User: The target is the protein component of ribonuclease P from Eubacteriales, and the binder is a nanobody.

Target: MKFTTSLKKNHEFKRVYTRGKSVASSHVVLYCLKNGYNANRLGITVGSKVGNAVIRNRVRRRLKEIYRISEDMFSKGWDLVLVSRVRAGEADFKEIRSDFLQVAAKLGLVKQPGLKKEC

Starting binder: QVQLVESGGGLVQPGGSLRLSCAASGSDFTFNLMGWYRQAPGEQRESVASMTEFDMTFYADSVKGRFTISRDNAKNTVALQMNSLKPEDTAVYYCHAVRTYDGRNYHYWGQGTQVTVSS

Backbone model:
């Protein structure tokens, strides 16, 4: 992680769920809340209904990796909570990553990649 | 119109139990967050317990281990099981719900139900 640390405190998660914006897809939900720092903070939640501990740990690792490889695309200054839906427990890595990028884009979290005003 | 209606309040002796329920009407959607706040006379309203649509829970430190929140997403109901009640738990308890839609947060509140813990 280059500019992202973990959300750790219970009330930090609650603040994001209470005040933040979200977009859902088939495999994930992404919440975001402006934090006022020049950095991001990421929380990952995998619910008990996703599967047993082995499955939940695998899904958690996959979600963390999907964010890690995409971190450079993100705007700074956001508290983020990435939630797995039940279908993520059986899903292909590419399917989860595709959903993640789509919801992040809908939330306006992805920087405009190298596009220049040419007019 | 979304309406939240609480039930289950009342008078109970210290050490007793009560179960609060809240039902939402006028909505065809699942709330991102549902929960309970309380307010004693002359005090600020405080969060007691909250639960996301994906089973993440939040409790005030003063109620951990004694209160249990649950919800039924299909029925848009949330409940609070309150055990080992103390006089300090005396307050009006308010149902709270949050919906995120089109990038905006909408907050809904019930009218409140009185809980009194007295010998």
């Amino acid at each position: 992680m280059k500019f992202t640390t973990s959300l750790k405190k219970n009330h930090e998660f609650k603040r994001v769920y209470t005040r933040g914006k979200s977009v859902a897809s088939s495999h994930v939900v992404l919440y975001c809340l402006k934090n006022g720092y020049n950095a991001n903070r990421l929380g990952i939640t995998v619910g008990s209904k996703v599967g047993n501990a082995v499955i939940r740990n695998r899904v958690r690792r996959r979600l963390k990796e999907i964010y890690r490889i995409s971190e450079d695309m993100f705007s700074k200054g956001w508290d983020l909570v990435l939630v797995s839906r039940v279908r993520a427990g059986e899903a292909d890595f590419k399917e989860i990553r595709s959903d993640f990028l789509q919801v992040a884009a809908k939330l306006g979290l992805v920087k405009q990649p190298g596009l220049k005003k040419e007019c | 119109q979304v309406q939240l209606v609480e039930s289950g309040g009342g008078l109970v002796q210290p050490g007793g139990s009560l179960r609060l329920s809240c039902a939402a009407s006028g909505s065809d959607f699942t709330f991102n967050l549902m929960g309970w706040y309380r307010q004693a006379p002359g005090e600020q309203r405080e969060s007691v317990a909250s639960m996301t649509e994906f089973d993440m829970t939040f409790y005030a430190d003063s109620v951990k281990g004694r209160f249990t929140i649950s919800r039924d997403n299909a029925k848009n109901t949330v409940a609070l099981q309150m055990n080992s009640l103390k006089p300090e738990d005396t307050a009006v308890y308010y149902c709270h719900a949050v919906r995120t839609y089109d990038g905006r947060n909408y907050h809904y509140w019930g009218q409140g139900t009185q809980v009194t813990v007295s010998s």

Where do they meet?

Advisor: At a target helix carrying Phe13, Lys14, Tyr17 and Thr18, and the neighbouring strands. The binder's CDR2 covers Phe13, Tyr17 and Val83, while CDR3 reaches Arg19 through Ser22. Numbering is sequential along each chain, not an antibody scheme. Every structure and effect on binding here comes from computation rather than experiment.

User: Could F54P with V98A cost the binder some of its grip?

Advisor: Yes, the predicted grip loosens. Binder Phe54 rests against target Val29 and Val83, while Val98 grazes target Tyr17 and Thr18. Both replacements offer less nonpolar surface, a possible cause, but the variant cannot be placed reliably.

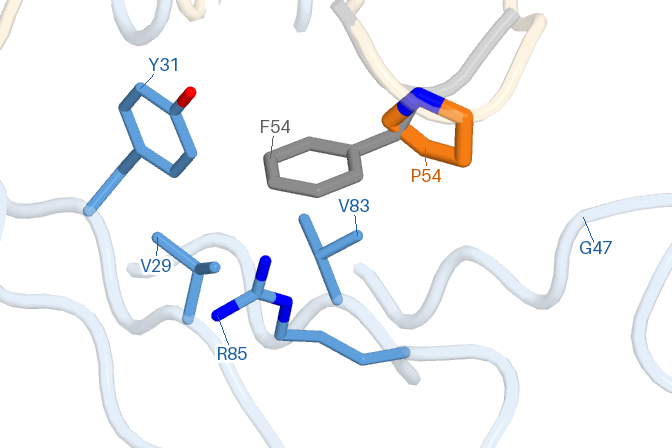
F54P near target Val29 and Val83, with the old side chain gray, the new one orange and target residues blue. Each close-up shows one of several predicted models, with close polar atoms joined by dashes; some don't hold up in repeat predictions, and the text doesn't count them.

User: Would you expect F58W with G103Y to loosen the hold?

Advisor: Yes, the modelled hold loosens. Binder Phe58 lies against target Asn10, Phe13, Lys14 and Tyr17, and Gly103 brushes target Lys21. The added bulk may fit poorly, though the new pose is uncertain.

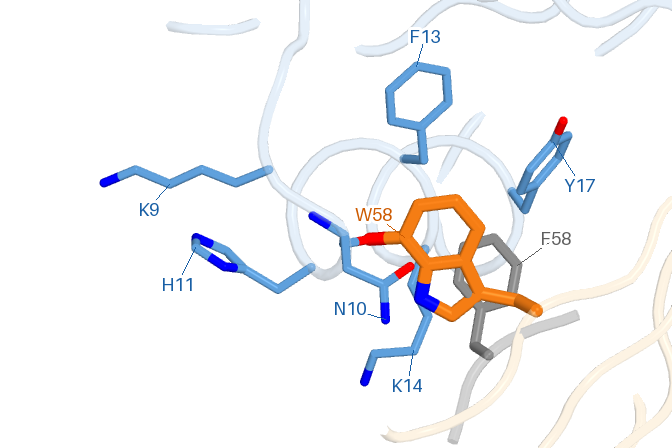
F58W beside target Asn10, Phe13, Lys14 and Tyr17.

User: Tell me plainly whether F54W with N105S helps or harms binding.

Advisor: Neither, really, in the prediction. Binder Trp54 keeps target Val83 and trades Val29 for Tyr31. Ser105 hydrogen-bonds to the target backbone at Gly20, where Asn105 also reaches Arg19. The starting design remains the running best.

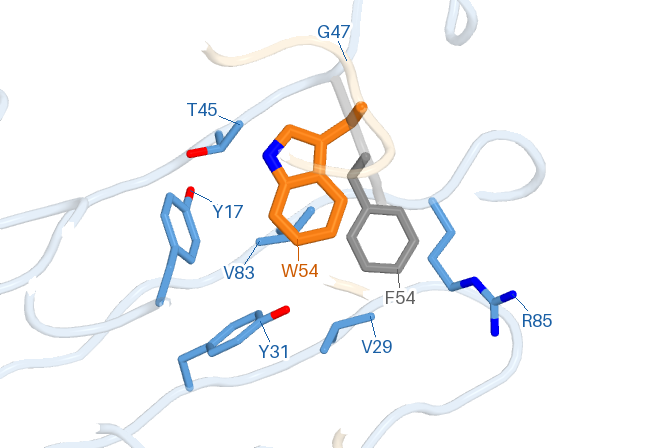
F54W among target Val29, Tyr31 and Val83.

User: Does the M56E and N105R variant retain, exceed or fall short of the running best's binding?

Advisor: It is predicted to exceed it, and both mutations carry forward. Where binder Met56 leans on target Phe13 and Tyr17, Glu56 hydrogen-bonds to target Tyr17 and Thr45, whose hydroxyls suit a carboxylate. Arg105 drops the bond to target Gly20 but keeps the one to Arg19 and lies against that residue. Either mutation could be responsible.

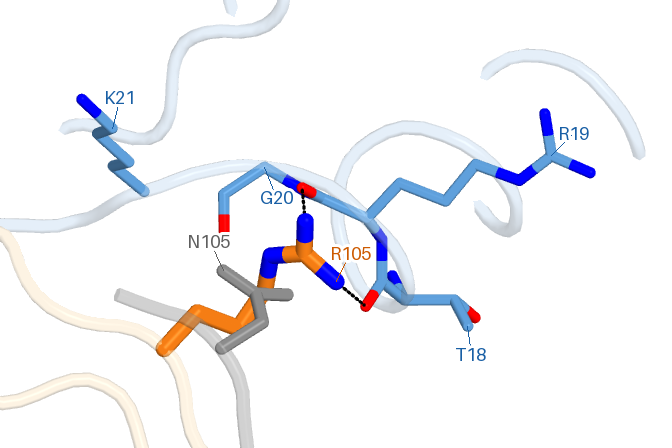
N105R beside target Arg19 and Gly20.

User: What consequence does L33Y with R105Y have?

Advisor: Predicted binding becomes much weaker. Binder Leu33 touches target Thr18, and Arg105 bonds to the backbone of target Arg19. Rigid rings may suit these spots poorly, but no dependable pose shows how.

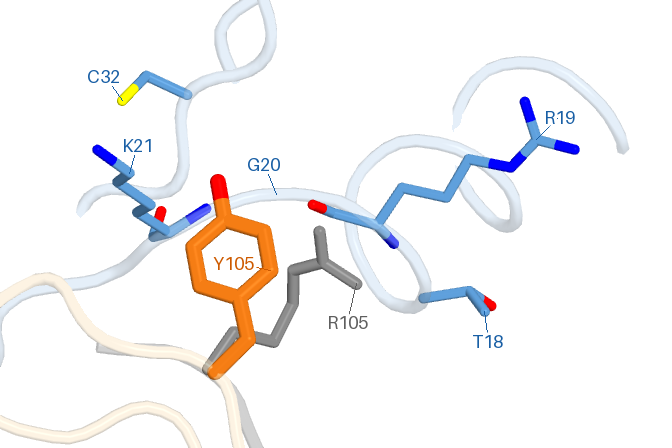
R105Y laid onto the earlier design's pose, near target Arg19 and Gly20.

User: Could G103D with R105F weaken the interaction?

Advisor: Yes, it is expected to weaken greatly, leaving the pose unresolved. Binder Gly103 skims target Lys21 and Ser22, where aspartate would add bulk and charge. Phenylalanine's side chain cannot hydrogen-bond to the backbone of target Arg19, which may also matter.

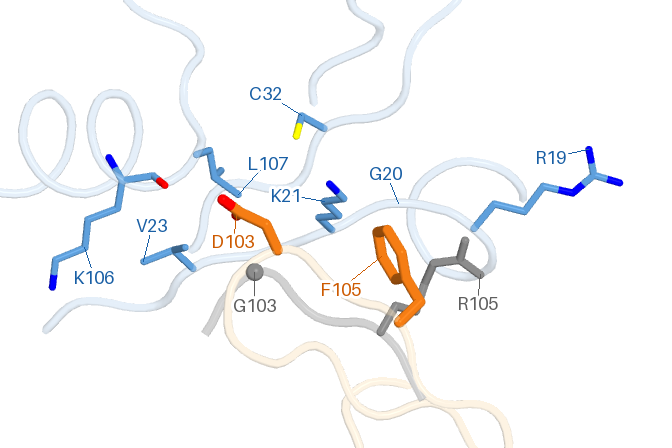
R105F and G103D laid onto the earlier design's pose, near target Arg19, Gly20 and Lys21.

User: Could S50D with F58L cost some grip?

Advisor: Yes, the computed grip loosens. Binder Asp50 forms a salt bridge with target Lys14, which serine hardly reaches, but Leu58 lacks phenylalanine's contact with target Asn10. The binder shifts, losing hydrogen bonds from Asn32 to target Tyr31 and from Glu56 to target Tyr17. Those losses may outweigh the new charge pair.

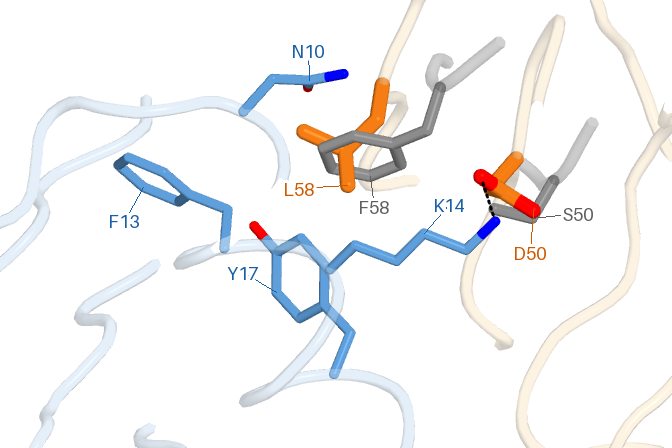
F58L and S50D beside target Asn10, Lys14 and Tyr17.

User: Would you expect N32L with R105L to loosen the hold?

Advisor: Yes, the predicted hold loosens sharply. Leucine side chains cannot replace the hydrogen bonds from binder Asn32 to target Tyr31 and from Arg105 to target Arg19. That is a plausible cause, although the variant's placement is uncertain.

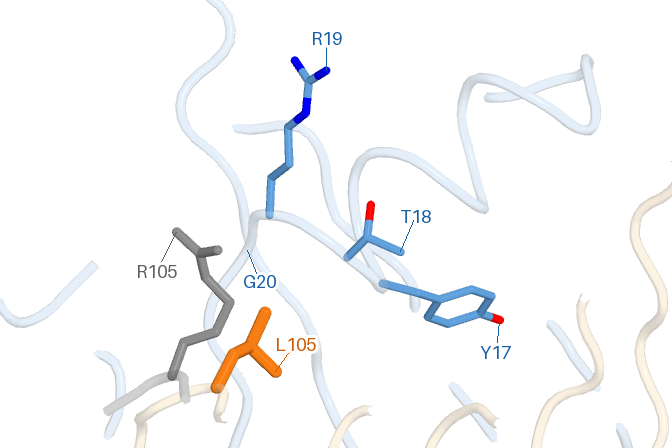
R105L near target Thr18, Arg19 and Gly20.

User: Plainly, does T52I with R105K help or harm?

Advisor: It harms predicted binding badly, and no trustworthy pose emerges. Binder Thr52 sits against target Tyr17, and isoleucine might fit differently there. Lysine keeps Arg105's charge but lacks its branched set of hydrogen-bond donors, which may matter at the target backbone.

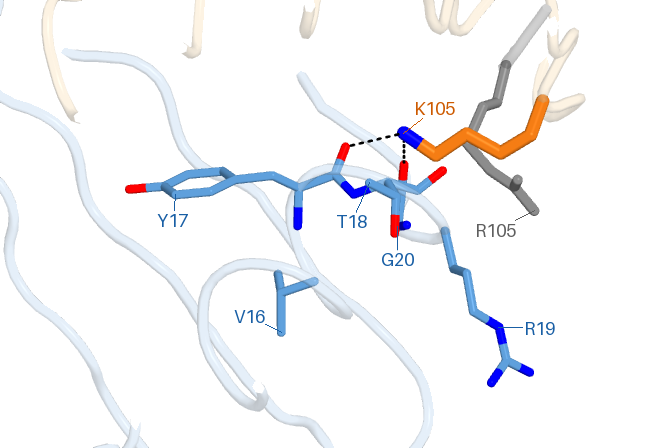
R105K near target Tyr17, Arg19 and Gly20.

User: Does V98I with T100H match, exceed or fall short of the running best?

Advisor: It exceeds it in modelled binding and takes its place. Binder Ile98 settles against target Thr18, which valine only grazes, though binder Leu33 loses that contact. Thr100 touches target Lys21 and Ser22, whereas His100 meets target Ser22 and Tyr31 and hydrogen-bonds to the Tyr17 backbone. Longer reach may help at either position.

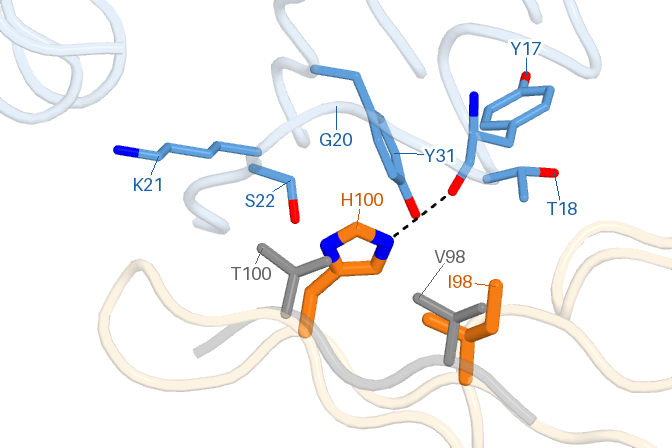
T100H and V98I beside target Tyr17, Thr18, Ser22 and Tyr31.

User: What does L33M with T52M do to binding?

Advisor: Predicted binding becomes stronger, and both mutations are kept. Binder Leu33 now only brushes target Thr18, while Met33 lies against target Tyr17. Met52 keeps threonine's contact with target Tyr17 and adds Tyr31. Flexible methionines plausibly mould around these rings.

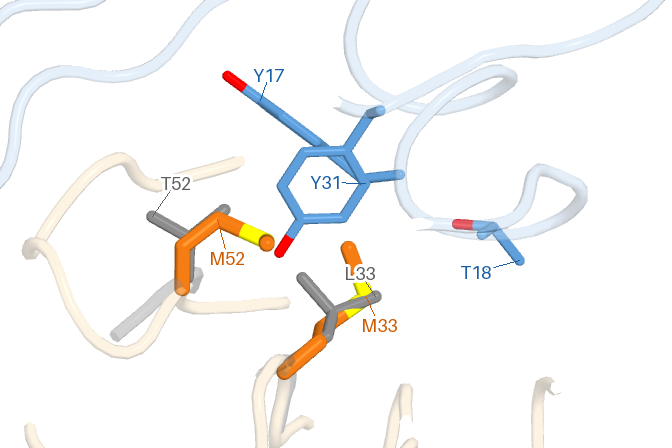
T52M and L33M around target Tyr17, Thr18 and Tyr31.

User: Could I98T with H100N weaken the interaction?

Advisor: Yes, a large weakening is predicted. Binder Thr98 loses isoleucine's contact with target Thr18. Asn100 hydrogen-bonds to target Ser22 but gives up histidine's bond to target Tyr17 and its packing against Lys21, Ser22 and Tyr31. The smaller polar pair probably covers this surface less well.

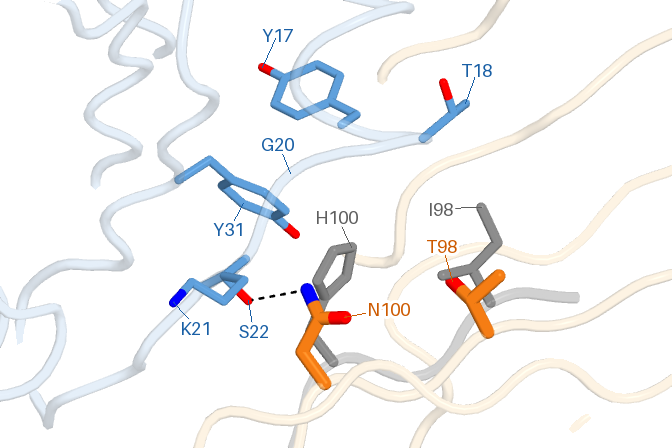
H100N and I98T near target Tyr17, Thr18 and Ser22.

User: Could N32I with F54Y cost some grip?

Advisor: Yes, the modelled grip loosens greatly. Isoleucine cannot reproduce binder Asn32's hydrogen bond to target Tyr31. Phe54 now nestles against target Tyr17, Thr45 and Val83, where an extra hydroxyl may not fit. Without a reliable pose, both explanations are tentative.

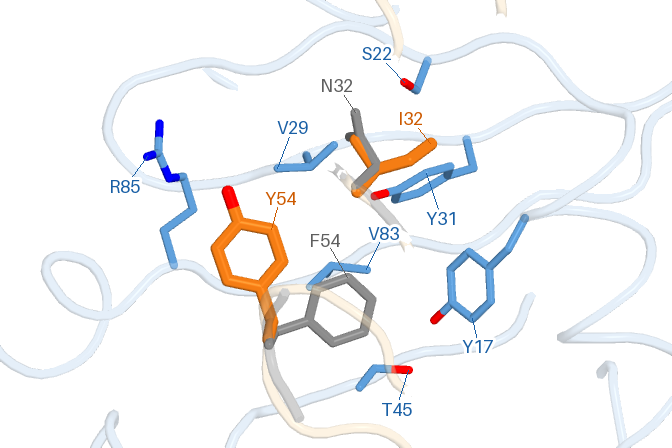
F54Y and N32I among target Tyr17, Tyr31, Thr45 and Val83.

User: Would you expect F54I with E56L to loosen the hold?

Advisor: Yes, the predicted hold is far looser, and the new contacts are unclear. The binder gives up Phe54's ring and the Glu56 carboxylate that bonds to target Tyr17 and Thr45. Nonpolar character alone seems insufficient for this pair.

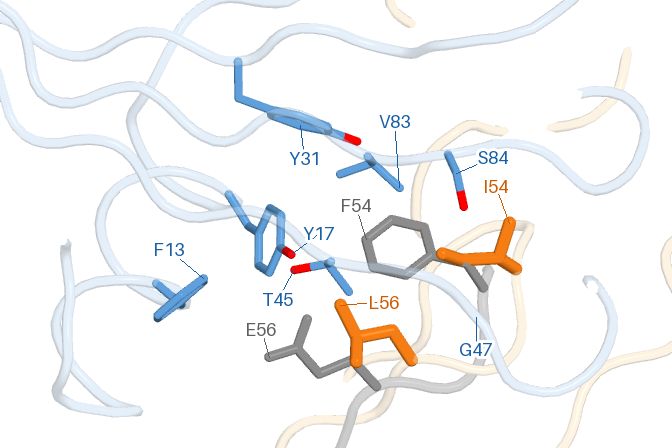
F54I and E56L near target Tyr17, Thr45 and Val83.

User: Tell me whether M33L with F58R helps or harms.

Advisor: It harms computed binding severely, with no settled pose. Restoring binder Leu33 may forfeit methionine's contact with target Tyr17. Arg58 replaces the ring lying along the target helix with a positive charge, which target Lys14 could repel.

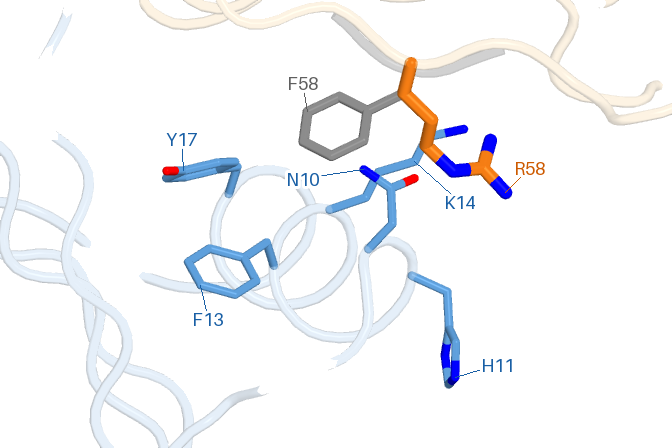
F58R laid onto the earlier design's pose, beside target Phe13, Lys14 and Tyr17.

User: Does F58N with H100V retain, exceed or fall short of the running best's binding?

Advisor: It falls far short in the prediction. The binder loses two rings: Phe58 on the target helix, and His100 between target Tyr17, Ser22 and Tyr31. Smaller side chains probably leave gaps, though their placement is unknown.

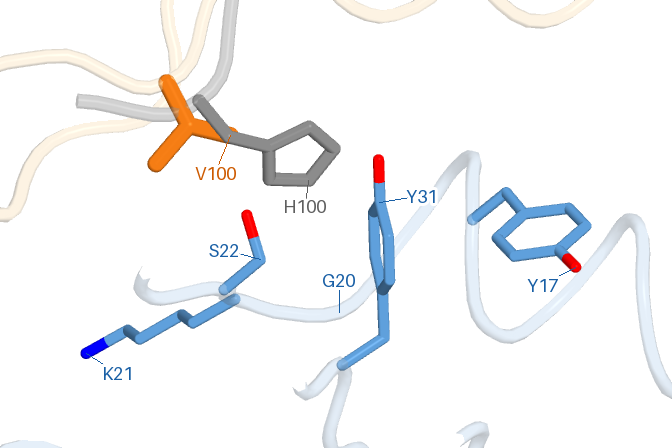
H100V laid onto the earlier design's pose, near target Tyr17, Ser22 and Tyr31.

User: What follows from E56R with R105N?

Advisor: Predicted binding becomes much weaker. Binder Arg56 bonds to target Asn10 and Thr45 but loses glutamate's bond to Tyr17. Arg105 now bonds to the target backbone at Thr18, Arg19 and Gly20, whereas Asn105 reaches only Gly20. Binder Asp55 also loses its salt bridge with target Lys49, and Phe54 some packing, so the cost may be spread out.

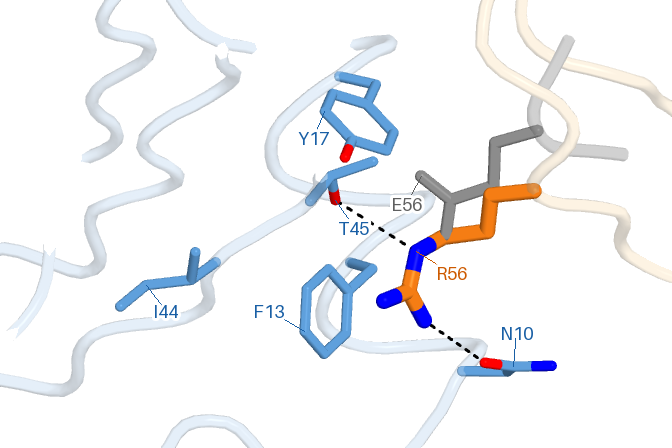
E56R among target Asn10, Phe13, Tyr17 and Thr45.

User: Could F54Y with F58W weaken the interaction?

Advisor: Yes, it is expected to weaken greatly. Binder residue 54 moves from target Tyr17, Thr45 and Val83 to Ala24 and Val29. Trp58 hydrogen-bonds to target Asn10 but leaves Phe13 and Tyr17. The pose shifts and binder Glu56 also loses target Tyr17, suggesting that the larger pair pulls CDR2 off that residue.

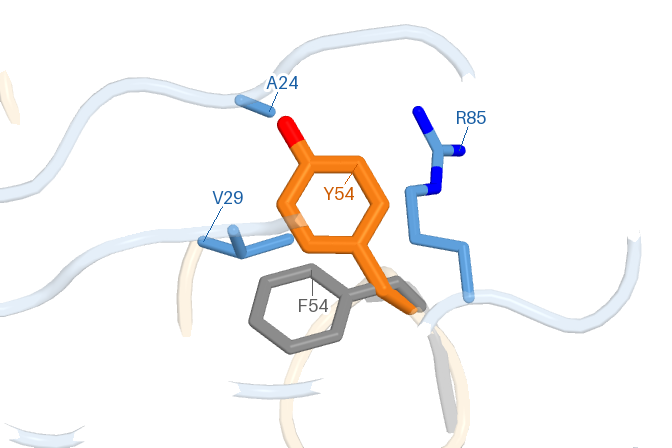
F54Y with the old binder laid onto the new pose, near target Ala24 and Val29.

User: Could E53N with D55G cost some grip?

Advisor: No, the predicted grip tightens, and both mutations are kept. Binder residue 53 makes no lasting target contact either way. Gly55 gives up the salt bridge with target Lys49, and Glu56 loses its bond to target Thr45 and its packing against Tyr17. The contacts do not explain this gain.

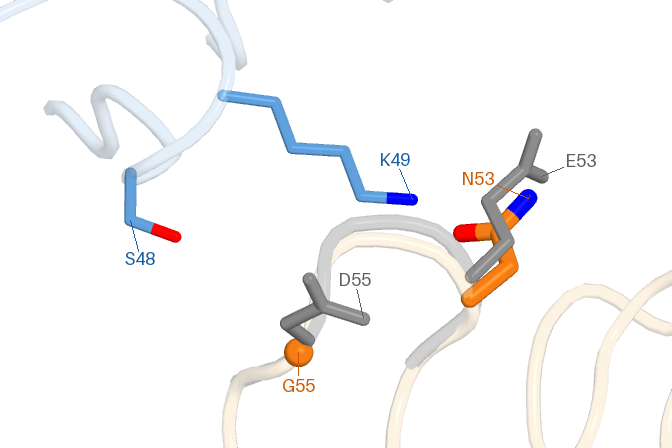
D55G and E53N near target Ser48 and Lys49.

User: Which design is best overall?

Advisor: The one combining L33M, T52M, E53N, D55G, M56E, V98I, T100H and N105R. Its predicted binding is far better than the starting design's, and its interface is modelled with confidence.

Final binder: QVQLVESGGGLVQPGGSLRLSCAASGSDFTFNMMGWYRQAPGEQRESVASMMNFGETFYADSVKGRFTISRDNAKNTVALQMNSLKPEDTAVYYCHAIRHYDGRRYHYWGQGTQVTVSS

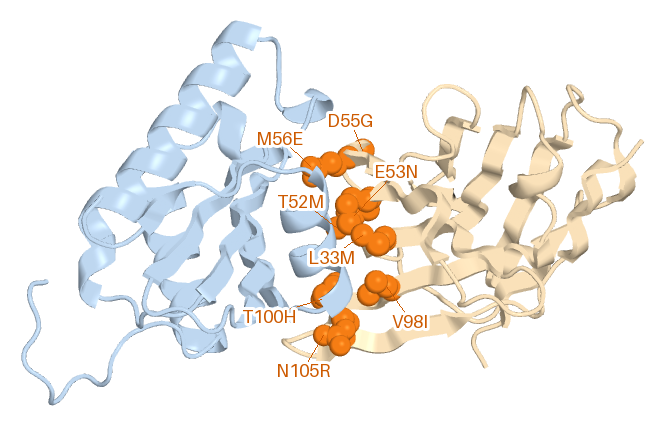
The final complex, with the target pale blue, the binder pale orange and side chains that differ from the start as orange spheres.

User: What does this target want from a binder?

Advisor: The predictions favor surrounding target Tyr17 with flexible methionines at binder positions 33 and 52, phenylalanines at 54 and 58, and a hydrogen-bonding glutamate at 56. In CDR3, they favor nonpolar Ile98 against target Thr18, with His100 and Arg105 bonding to the target backbone from Tyr17 to Gly20. Binder Asn32 and Ser47 supply hydrogen bonds to target Tyr31 and Lys14. Binder Asn53 and Gly55 are favored without steady contacts.

Because the mutations come in pairs, each individual preference is an inference. With that limit, the predictions favor avoiding replacements for Arg105 or Phe58, smaller side chains at 54, 98 and 100, nonpolar ones at 32, and new polar contacts gained at the expense of those with target Tyr17.